Scientist: The target is 30S ribosomal protein S6 from Kallipyga: MNQYEMVVILRADVEEEDRKKVLNRLIDAIDETGKVLDLDEWGNRKLAYPIDFKKDGYYVVLTYEAEPETVQEVERRARILDNILRYLTVKKEA

The starting nanobody, numbered sequentially along its chain, is: QVQLQESGGGLVQAGGSLRLSCAASGSVSGINGMGWYRQAPGKQREFVAISTSGSDYYAGSVKGRFTISRDNAKNTVYLQMNSLEPEDTAVYYCNVKIGNDHYWGQGTQVTVSA

Co-folded model of the target and the binder:
Amino acid sequence: MNQYEMVVILRADVEEEDRKKVLNRLIDAIDETGKVLDLDEWGNRKLAYPIDFKKDGYYVVLTYEAEPETVQEVERRARILDNILRYLTVKKEA
Amino acid sequence: QVQLQESGGGLVQAGGSLRLSCAASGSVSGINGMGWYRQAPGKQREFVAISTSGSDYYAGSVKGRFTISRDNAKNTVYLQMNSLEPEDTAVYYCNVKIGNDHYWGQGTQVTVSA
């Protein structure tokens, strides 16, 4: 298994309950064959440099262990969830 | 500047319950989240439960058995652990997030015997 860090940006205007559902879907995908190491909610934020597509978003960072096939499934779920604006997964170097 | 006082660990038989507590004191203005992680011998530390701005998240292995709660007036987080199994045996660590900084407790041992 490799370690990954996934930045997930959700719509800032969704209810907390809907945000919880989105994050739980990603956690569930990871937990099928991998393991969540950390979940870090940054909240509604602008970056130090502007992002022109949206004015703000709700930022969450997931750190997890998984096989590559699990990463693809996590990203597939992220791609089809309407409340996710953007995601990026980076493999962590050992 | 931040002190974490963990309590509630111990030895329990399978099927039993424990309640962990972690009180934060010192420079604790602006707590963003409070949570629990655990580390079994020879394994990586893993996420157990986190309580943030009104949302609680659980690792799949503990859903339905563990409940996180907070007393914001006391800056204290709790973990109610029910239906304990031997695989829950670990050192449990409290984590408190203030801004971008994470603060960790010393850990409390939880041992679940078969």

Colleague: Every structure and binding outcome here is computed by structure prediction, not measured.

Scientist: In the binder's CDR3, Lys97 forms a salt bridge with target Asp40 and a hydrogen bond to the Glu41 backbone, while His102 grazes Asp40. Does p.Lys97Val + p.His102Tyr improve binding?

Colleague: No, predicted binding is far worse, with no reliable pose. Losing a positive charge beside Asp40 may be responsible, but the two substitutions can't be separated.

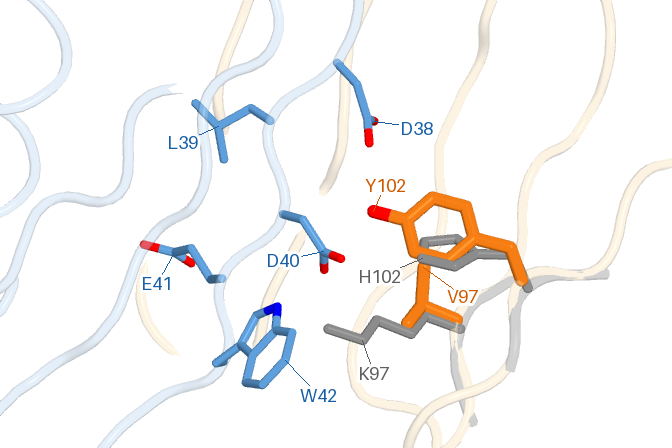
p.Lys97Val + p.His102Tyr overlaid on the earlier pose near target Asp38 to Trp42, with old side chains gray, new ones orange and target residues blue. Here and below, any dashes link polar atoms that lie close in one sampled model; a bond that most other predictions lack is treated as absent in the text.

Scientist: Back on the starting design, Ser53 in CDR2 just brushes target Glu16. Would p.Ser53Arg hurt the grip?

Colleague: No, it is predicted to improve it, making this the best design so far. Arginine also only brushes Glu16. Binder Ser55 gains a backbone hydrogen bond to that residue, but Lys97 loses its salt bridge and hydrogen bond, so the contacts don't clearly explain the gain.

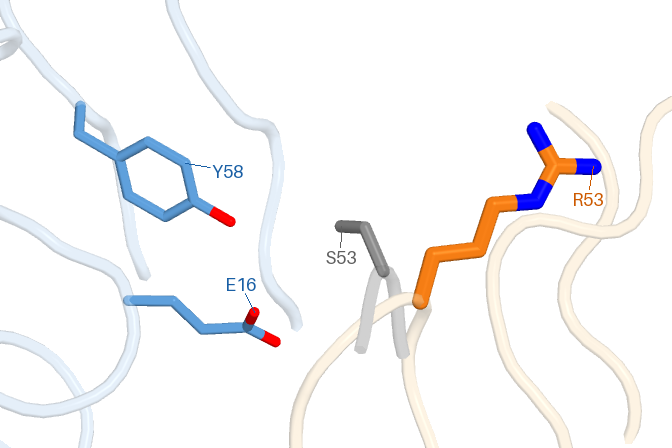
p.Ser53Arg with target Glu16 and Tyr58.

Scientist: Tyr57 in CDR2 rests against target Lys20, Leu23, Ile27, Leu39 and Glu41, and hydrogen-bonds to Glu41. How does the binder fare after p.Tyr57His?

Colleague: Much less well, by prediction, and its placement becomes uncertain. Tyrosine spans a largely hydrophobic patch between helix and strand, which the smaller, more polar histidine probably can't fill.

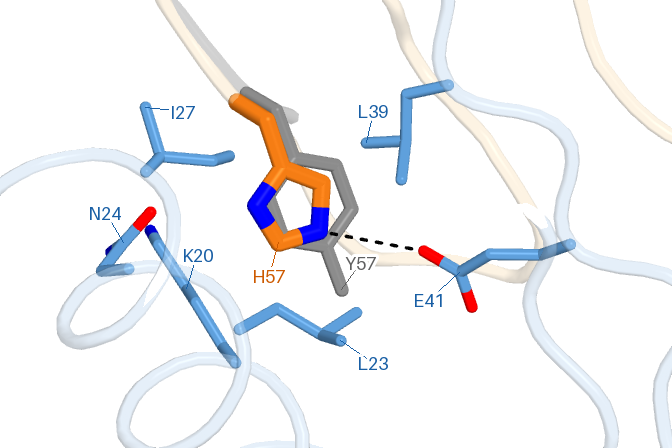
p.Tyr57His with target Lys20, Leu23, Ile27, Leu39 and Glu41.

Scientist: Asn100 in CDR3 has no consistent contact with the target. Is binding lower or higher after p.Asn100Tyr?

Colleague: Much higher in the prediction, so it joins Arg53 in the best design so far. Tyrosine lies against target Trp42 and hydrogen-bonds to Arg45, while binder Arg53 gains a hydrogen bond to the Glu41 backbone. The ring likely covers aromatic surface that asparagine left unused.

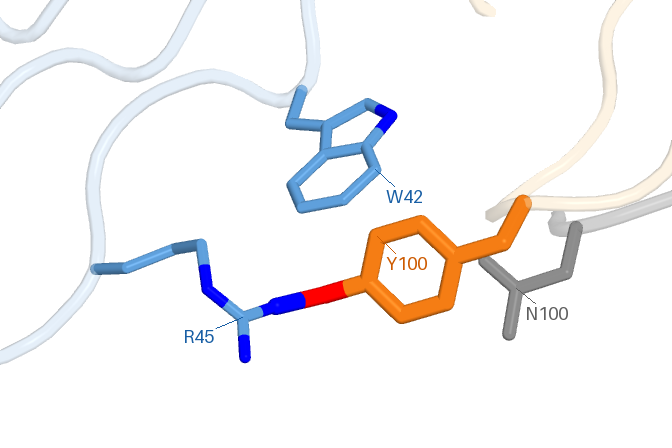
p.Asn100Tyr with target Trp42 and Arg45.

Scientist: Arg53 now hydrogen-bonds to the backbone of target Glu41 and Trp42 and touches Gly43. Lys97 pairs with target Asp38 and leans on Asp40. Does p.Arg53Ser + p.Lys97Arg bind better?

Colleague: No, it is predicted to bind worse. Arg97 bridges both aspartates and bonds to the Leu39 backbone, but Ser53 keeps only a faint contact with Glu16. Losing those bonds at 53 may outweigh the extra salt bridge, though neither substitution is isolated here.

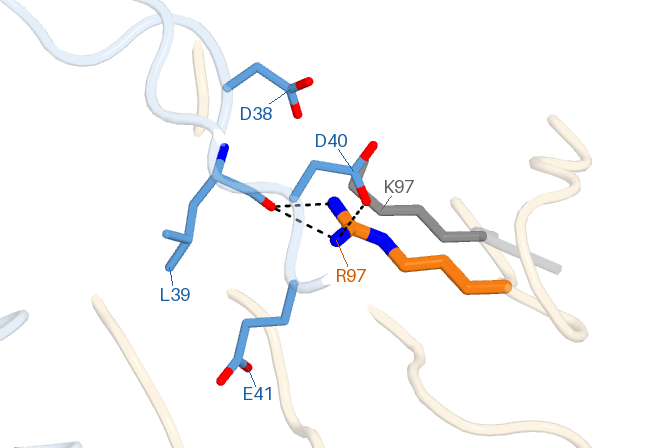
p.Lys97Arg with target Asp38, Leu39, Asp40 and Glu41.

Scientist: Asn32 in CDR1 grazes target Glu41, and Tyr57 sits on its patch, which now includes target Asn24. Would p.Asn32Asp + p.Tyr57Lys weaken the grip?

Colleague: Yes, severely in the prediction, which finds no dependable pose. Aspartate could repel Glu41, and lysine puts a charge on a hydrophobic surface. Either could contribute.

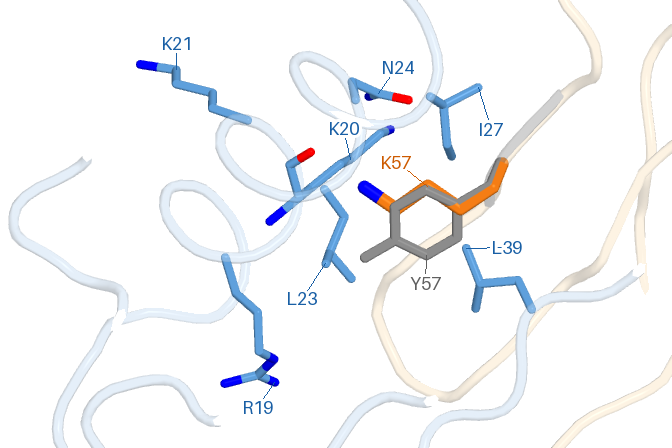
p.Tyr57Lys overlaid on the earlier pose, with target Lys20, Leu23, Asn24, Ile27 and Leu39.

Scientist: With Tyr57 covering that patch and bonding to target Glu41, how well does p.Tyr57Arg alone bind?

Colleague: Probably far less well, again without a convincing pose. Even with Glu41 nearby, a positive charge doesn't compensate. Histidine, lysine and arginine all seem to lack the broad hydrophobic face this site favors.

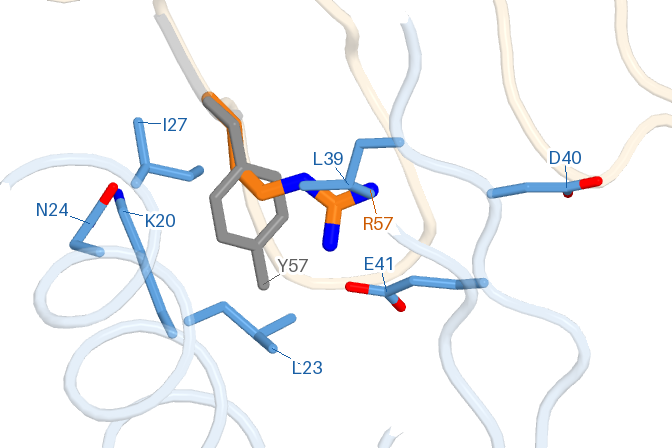
p.Tyr57Arg overlaid on the earlier pose, with target Lys20, Leu23, Ile27, Leu39 and Glu41.

Scientist: Returning to Asn32 and its faint contact with target Glu41, is binding lower or higher after p.Asn32Lys?

Colleague: Neither; the prediction is essentially the same, so Asn32 stays. Lysine makes a salt bridge to Asp40 and a hydrogen bond to the Glu41 backbone. Perhaps these only repay the cost of displacing water and fixing a flexible side chain.

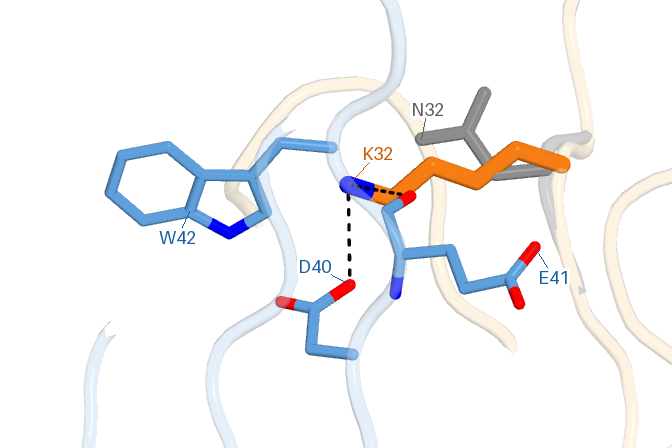
p.Asn32Lys with target Asp40, Glu41 and Trp42.

Scientist: Ile50 in CDR2 hardly reaches target Leu39, and His102 now hydrogen-bonds to target Asp40. Does p.Ile50Asn + p.His102Arg bind better?

Colleague: Yes, predicted binding improves, and both enter the best design so far. Asn50 only skims Leu39 and Glu41, while Arg102 forms salt bridges with Asp38 and Asp40. Binder framework residues Tyr37 and Phe47 gain hydrogen bonds to the target strand's backbone, though Arg53 loses its own. Arginine's charge and reach plausibly suit the aspartate pair, but this design can't divide the credit.

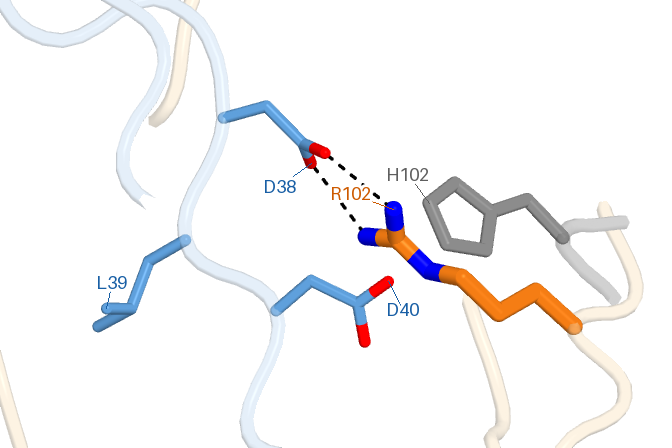
p.His102Arg with target Asp38, Leu39 and Asp40.

Scientist: Asp56 in CDR2 has only a marginal contact with target Lys20. Would p.Asp56Arg hurt?

Colleague: No, predicted binding holds steady, and Asp56 is kept. Arginine is just as marginal, so the position is probably too peripheral for a charge reversal to matter.

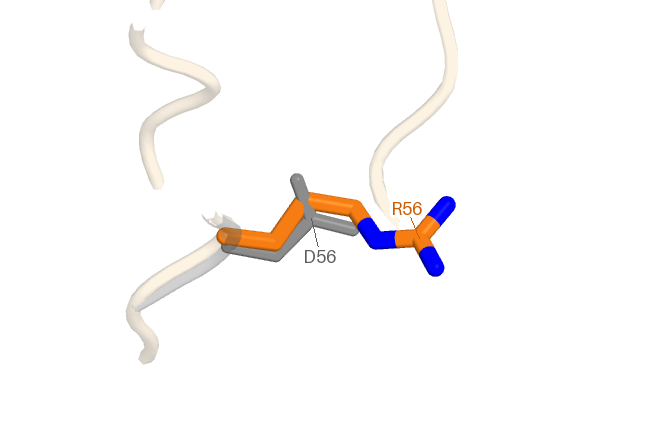
p.Asp56Arg, with no target residue close enough to draw.

Scientist: Ser55 in CDR2 hydrogen-bonds to target Glu16 and touches Lys20, while Arg102 bridges the two aspartates. How does p.Ser55Ala + p.Arg102His fare?

Colleague: Predicted binding falls sharply. Alanine still touches Glu16 but has no hydroxyl to bond with it. Histidine hydrogen-bonds to Asp40 without either salt bridge, and the framework's added strand bonds disappear. Both losses could matter.

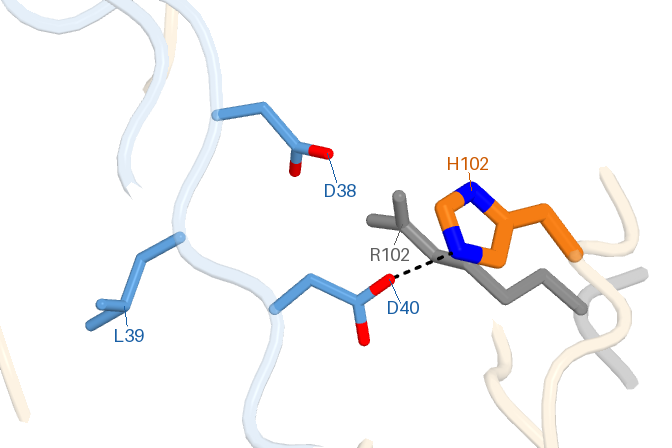
p.Arg102His with target Asp38, Leu39 and Asp40.

Scientist: Tyr100 lies on target Trp42, and Arg102 engages Asp38 and Asp40. Is binding lower or higher after p.Tyr100Phe + p.Arg102Phe?

Colleague: Far lower in the prediction, with no trustworthy pose. Position 100 keeps its ring, so I suspect the loss of charge at 102, but the missing hydroxyl isn't ruled out.

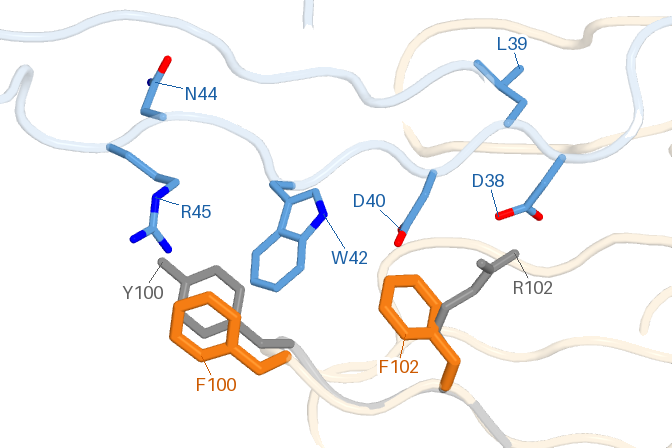
p.Tyr100Phe + p.Arg102Phe overlaid on the earlier pose, with target Asp38, Asp40, Trp42 and Arg45.

Scientist: In the best design so far, Lys97 forms a salt bridge with target Asp40. Does p.Lys97Tyr bind better?

Colleague: No, it is predicted to be far worse, and the pose is uncertain. As with valine earlier, the positive charge is gone, which suggests this acidic stretch favors one here. The bulky ring may also fit poorly.

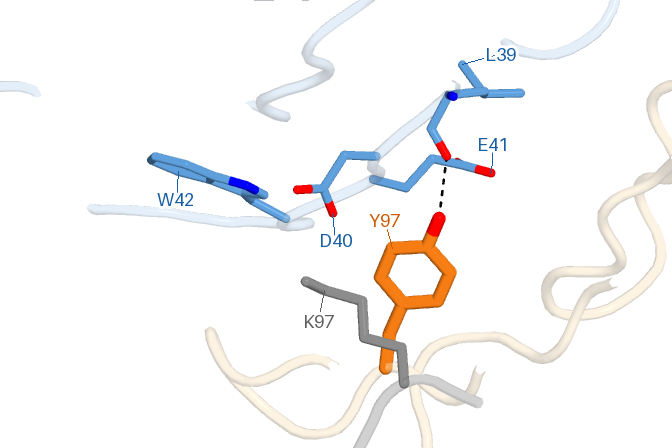
p.Lys97Tyr with target Leu39, Asp40, Glu41 and Trp42.

Scientist: Thr52 in CDR2 sits against target Glu41 and hydrogen-bonds to it. Would p.Thr52Asn loosen the grip?

Colleague: No, binding is expected to hold steady, so Thr52 remains. Asparagine keeps both interactions, suggesting that either small hydrogen-bond donor will serve. New bonds from binder Asn50 to Glu41 and Tyr100 to Arg45 bring no clear gain.

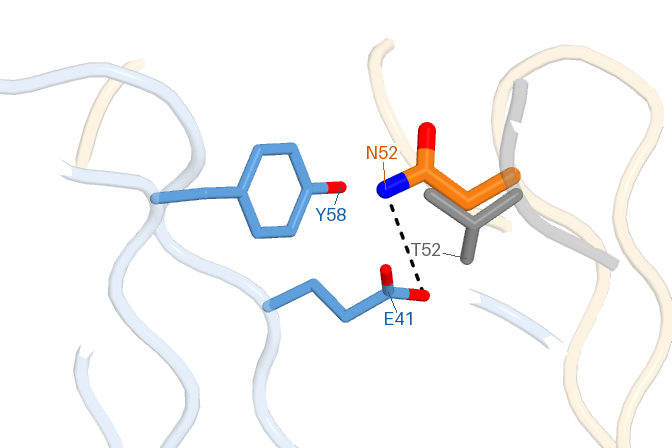
p.Thr52Asn with target Glu41 and Tyr58.

Scientist: Arg53 now only skims target Glu16, Gly43 and Tyr58. How well does p.Arg53Tyr bind?

Colleague: Probably about as well as before, and Arg53 stays. Tyrosine settles against Glu41 and Gly43, and binder Tyr100 bonds to Arg45, but Thr52 loses its hydrogen bond. These may cancel out, and a positive charge seems optional at 53.

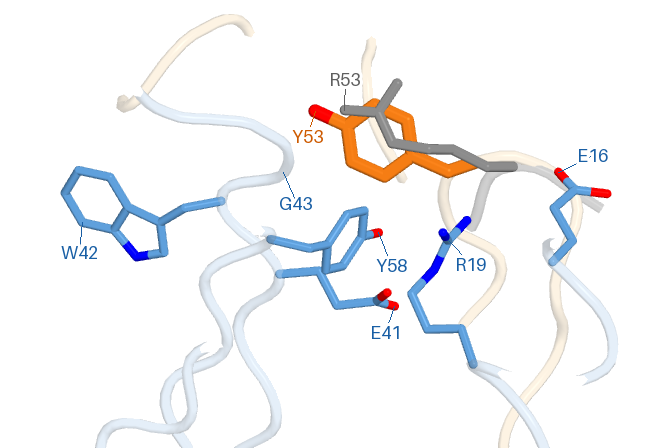
p.Arg53Tyr with target Glu16, Glu41, Gly43 and Tyr58.

Scientist: Take Arg102 on its own, paired with target Asp38 and Asp40. Is binding lower or higher after p.Arg102His?

Colleague: Much lower, as predicted for this substitution alone. Histidine keeps a hydrogen bond to Asp40, but binder Lys97 switches from Asp40 to Asp38, and Tyr37 and Thr52 each lose a hydrogen bond. Shorter and mostly neutral, histidine apparently can't serve both aspartates. That supports arginine as the source of the gain it shared with Asn50, and could account for the drop seen with Ala55.

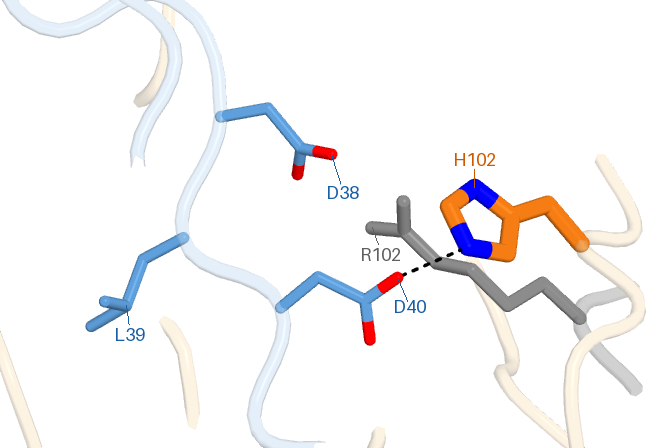
p.Arg102His with target Asp38, Leu39 and Asp40.

Scientist: Arg53 has only its light contacts, and Arg102 its salt bridges to the target's aspartates. Does p.Arg53Ser + p.Arg102His improve binding?

Colleague: No, the prediction is worse. Ser53 grazes Glu16, His102 hydrogen-bonds to Asp40, and binder Thr52 loses its hold on Glu41. The missing salt bridges are again the likely cause, though the contacts don't explain why the drop is smaller than with His102 alone.

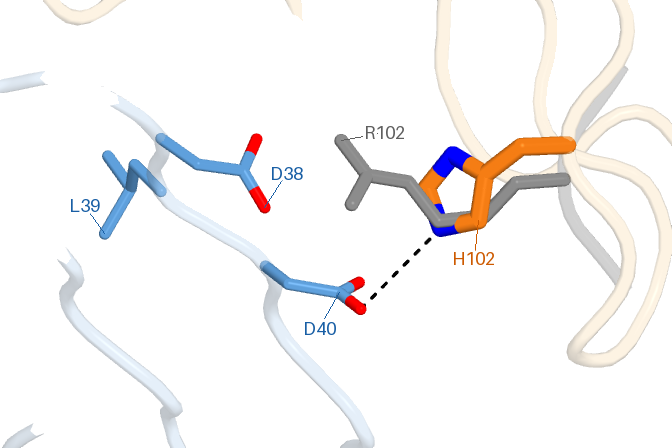
p.Arg102His with target Asp38, Leu39 and Asp40.

Scientist: Thr52 both touches and hydrogen-bonds to target Glu41. Would p.Thr52Pro hurt the grip?

Colleague: Yes, it is predicted to weaken binding. Proline still touches Glu41 but can't donate a hydrogen bond, as threonine and asparagine can. It may also constrain the loop unfavorably.

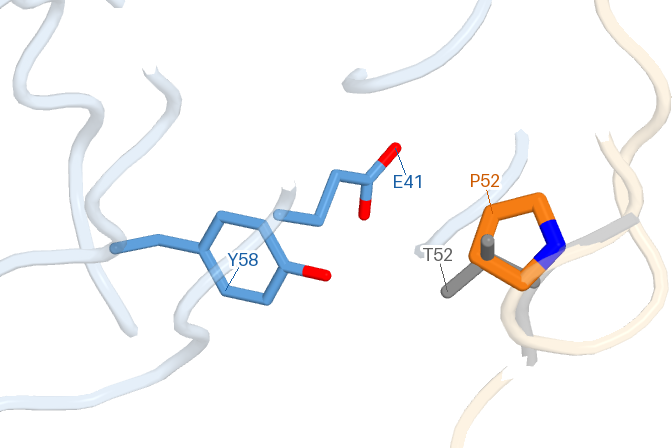
p.Thr52Pro with target Glu41 and Tyr58.

Scientist: Which design is best overall?

Colleague: The one carrying p.Ile50Asn + p.Ser53Arg + p.Asn100Tyr + p.His102Arg. It has a confidently modelled interface and is predicted to bind far better than the start: QVQLQESGGGLVQAGGSLRLSCAASGSVSGINGMGWYRQAPGKQREFVANSTRGSDYYAGSVKGRFTISRDNAKNTVYLQMNSLEPEDTAVYYCNVKIGYDRYWGQGTQVTVSA

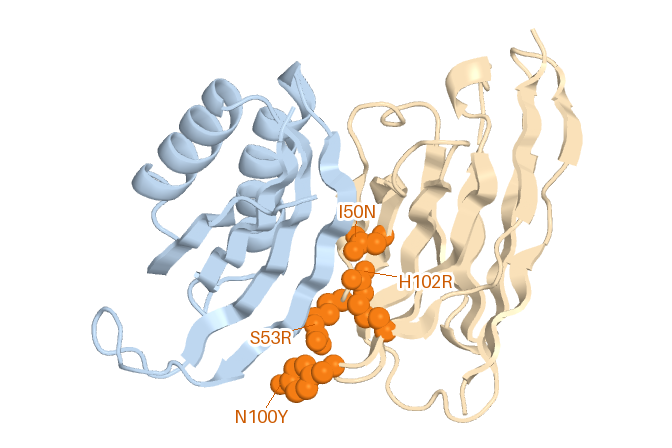
The final complex, with the target pale blue, the binder pale orange and side chains that differ from the start as orange spheres.

Scientist: What does this target want from a binder?

Colleague: The predictions favor positive side chains facing target Asp38 and Asp40, with lysine at binder position 97 and arginine at 102. They also favor two aromatic anchors: Tyr57 on the patch around target Leu23, Ile27 and Leu39, and Tyr100 on Trp42. Position 52 suits a small hydrogen-bond donor for target Glu41, and at 53 arginine and tyrosine do similarly.

The binder's framework contributes too, though no design varies those contacts. Phe47 pairs backbone to backbone with target Val36 and Leu37, Tyr37 bonds to Asp38 and Leu39, and Glu46 and Lys63 form salt bridges with Lys35 and Asp28, respectively.

The predictions argue against histidine or a positive charge at 57, neutral replacements at 97 or 102, and proline at 52. Adding positive charge at 32 or 56 brings no predicted benefit, so its placement seems to matter more than its amount.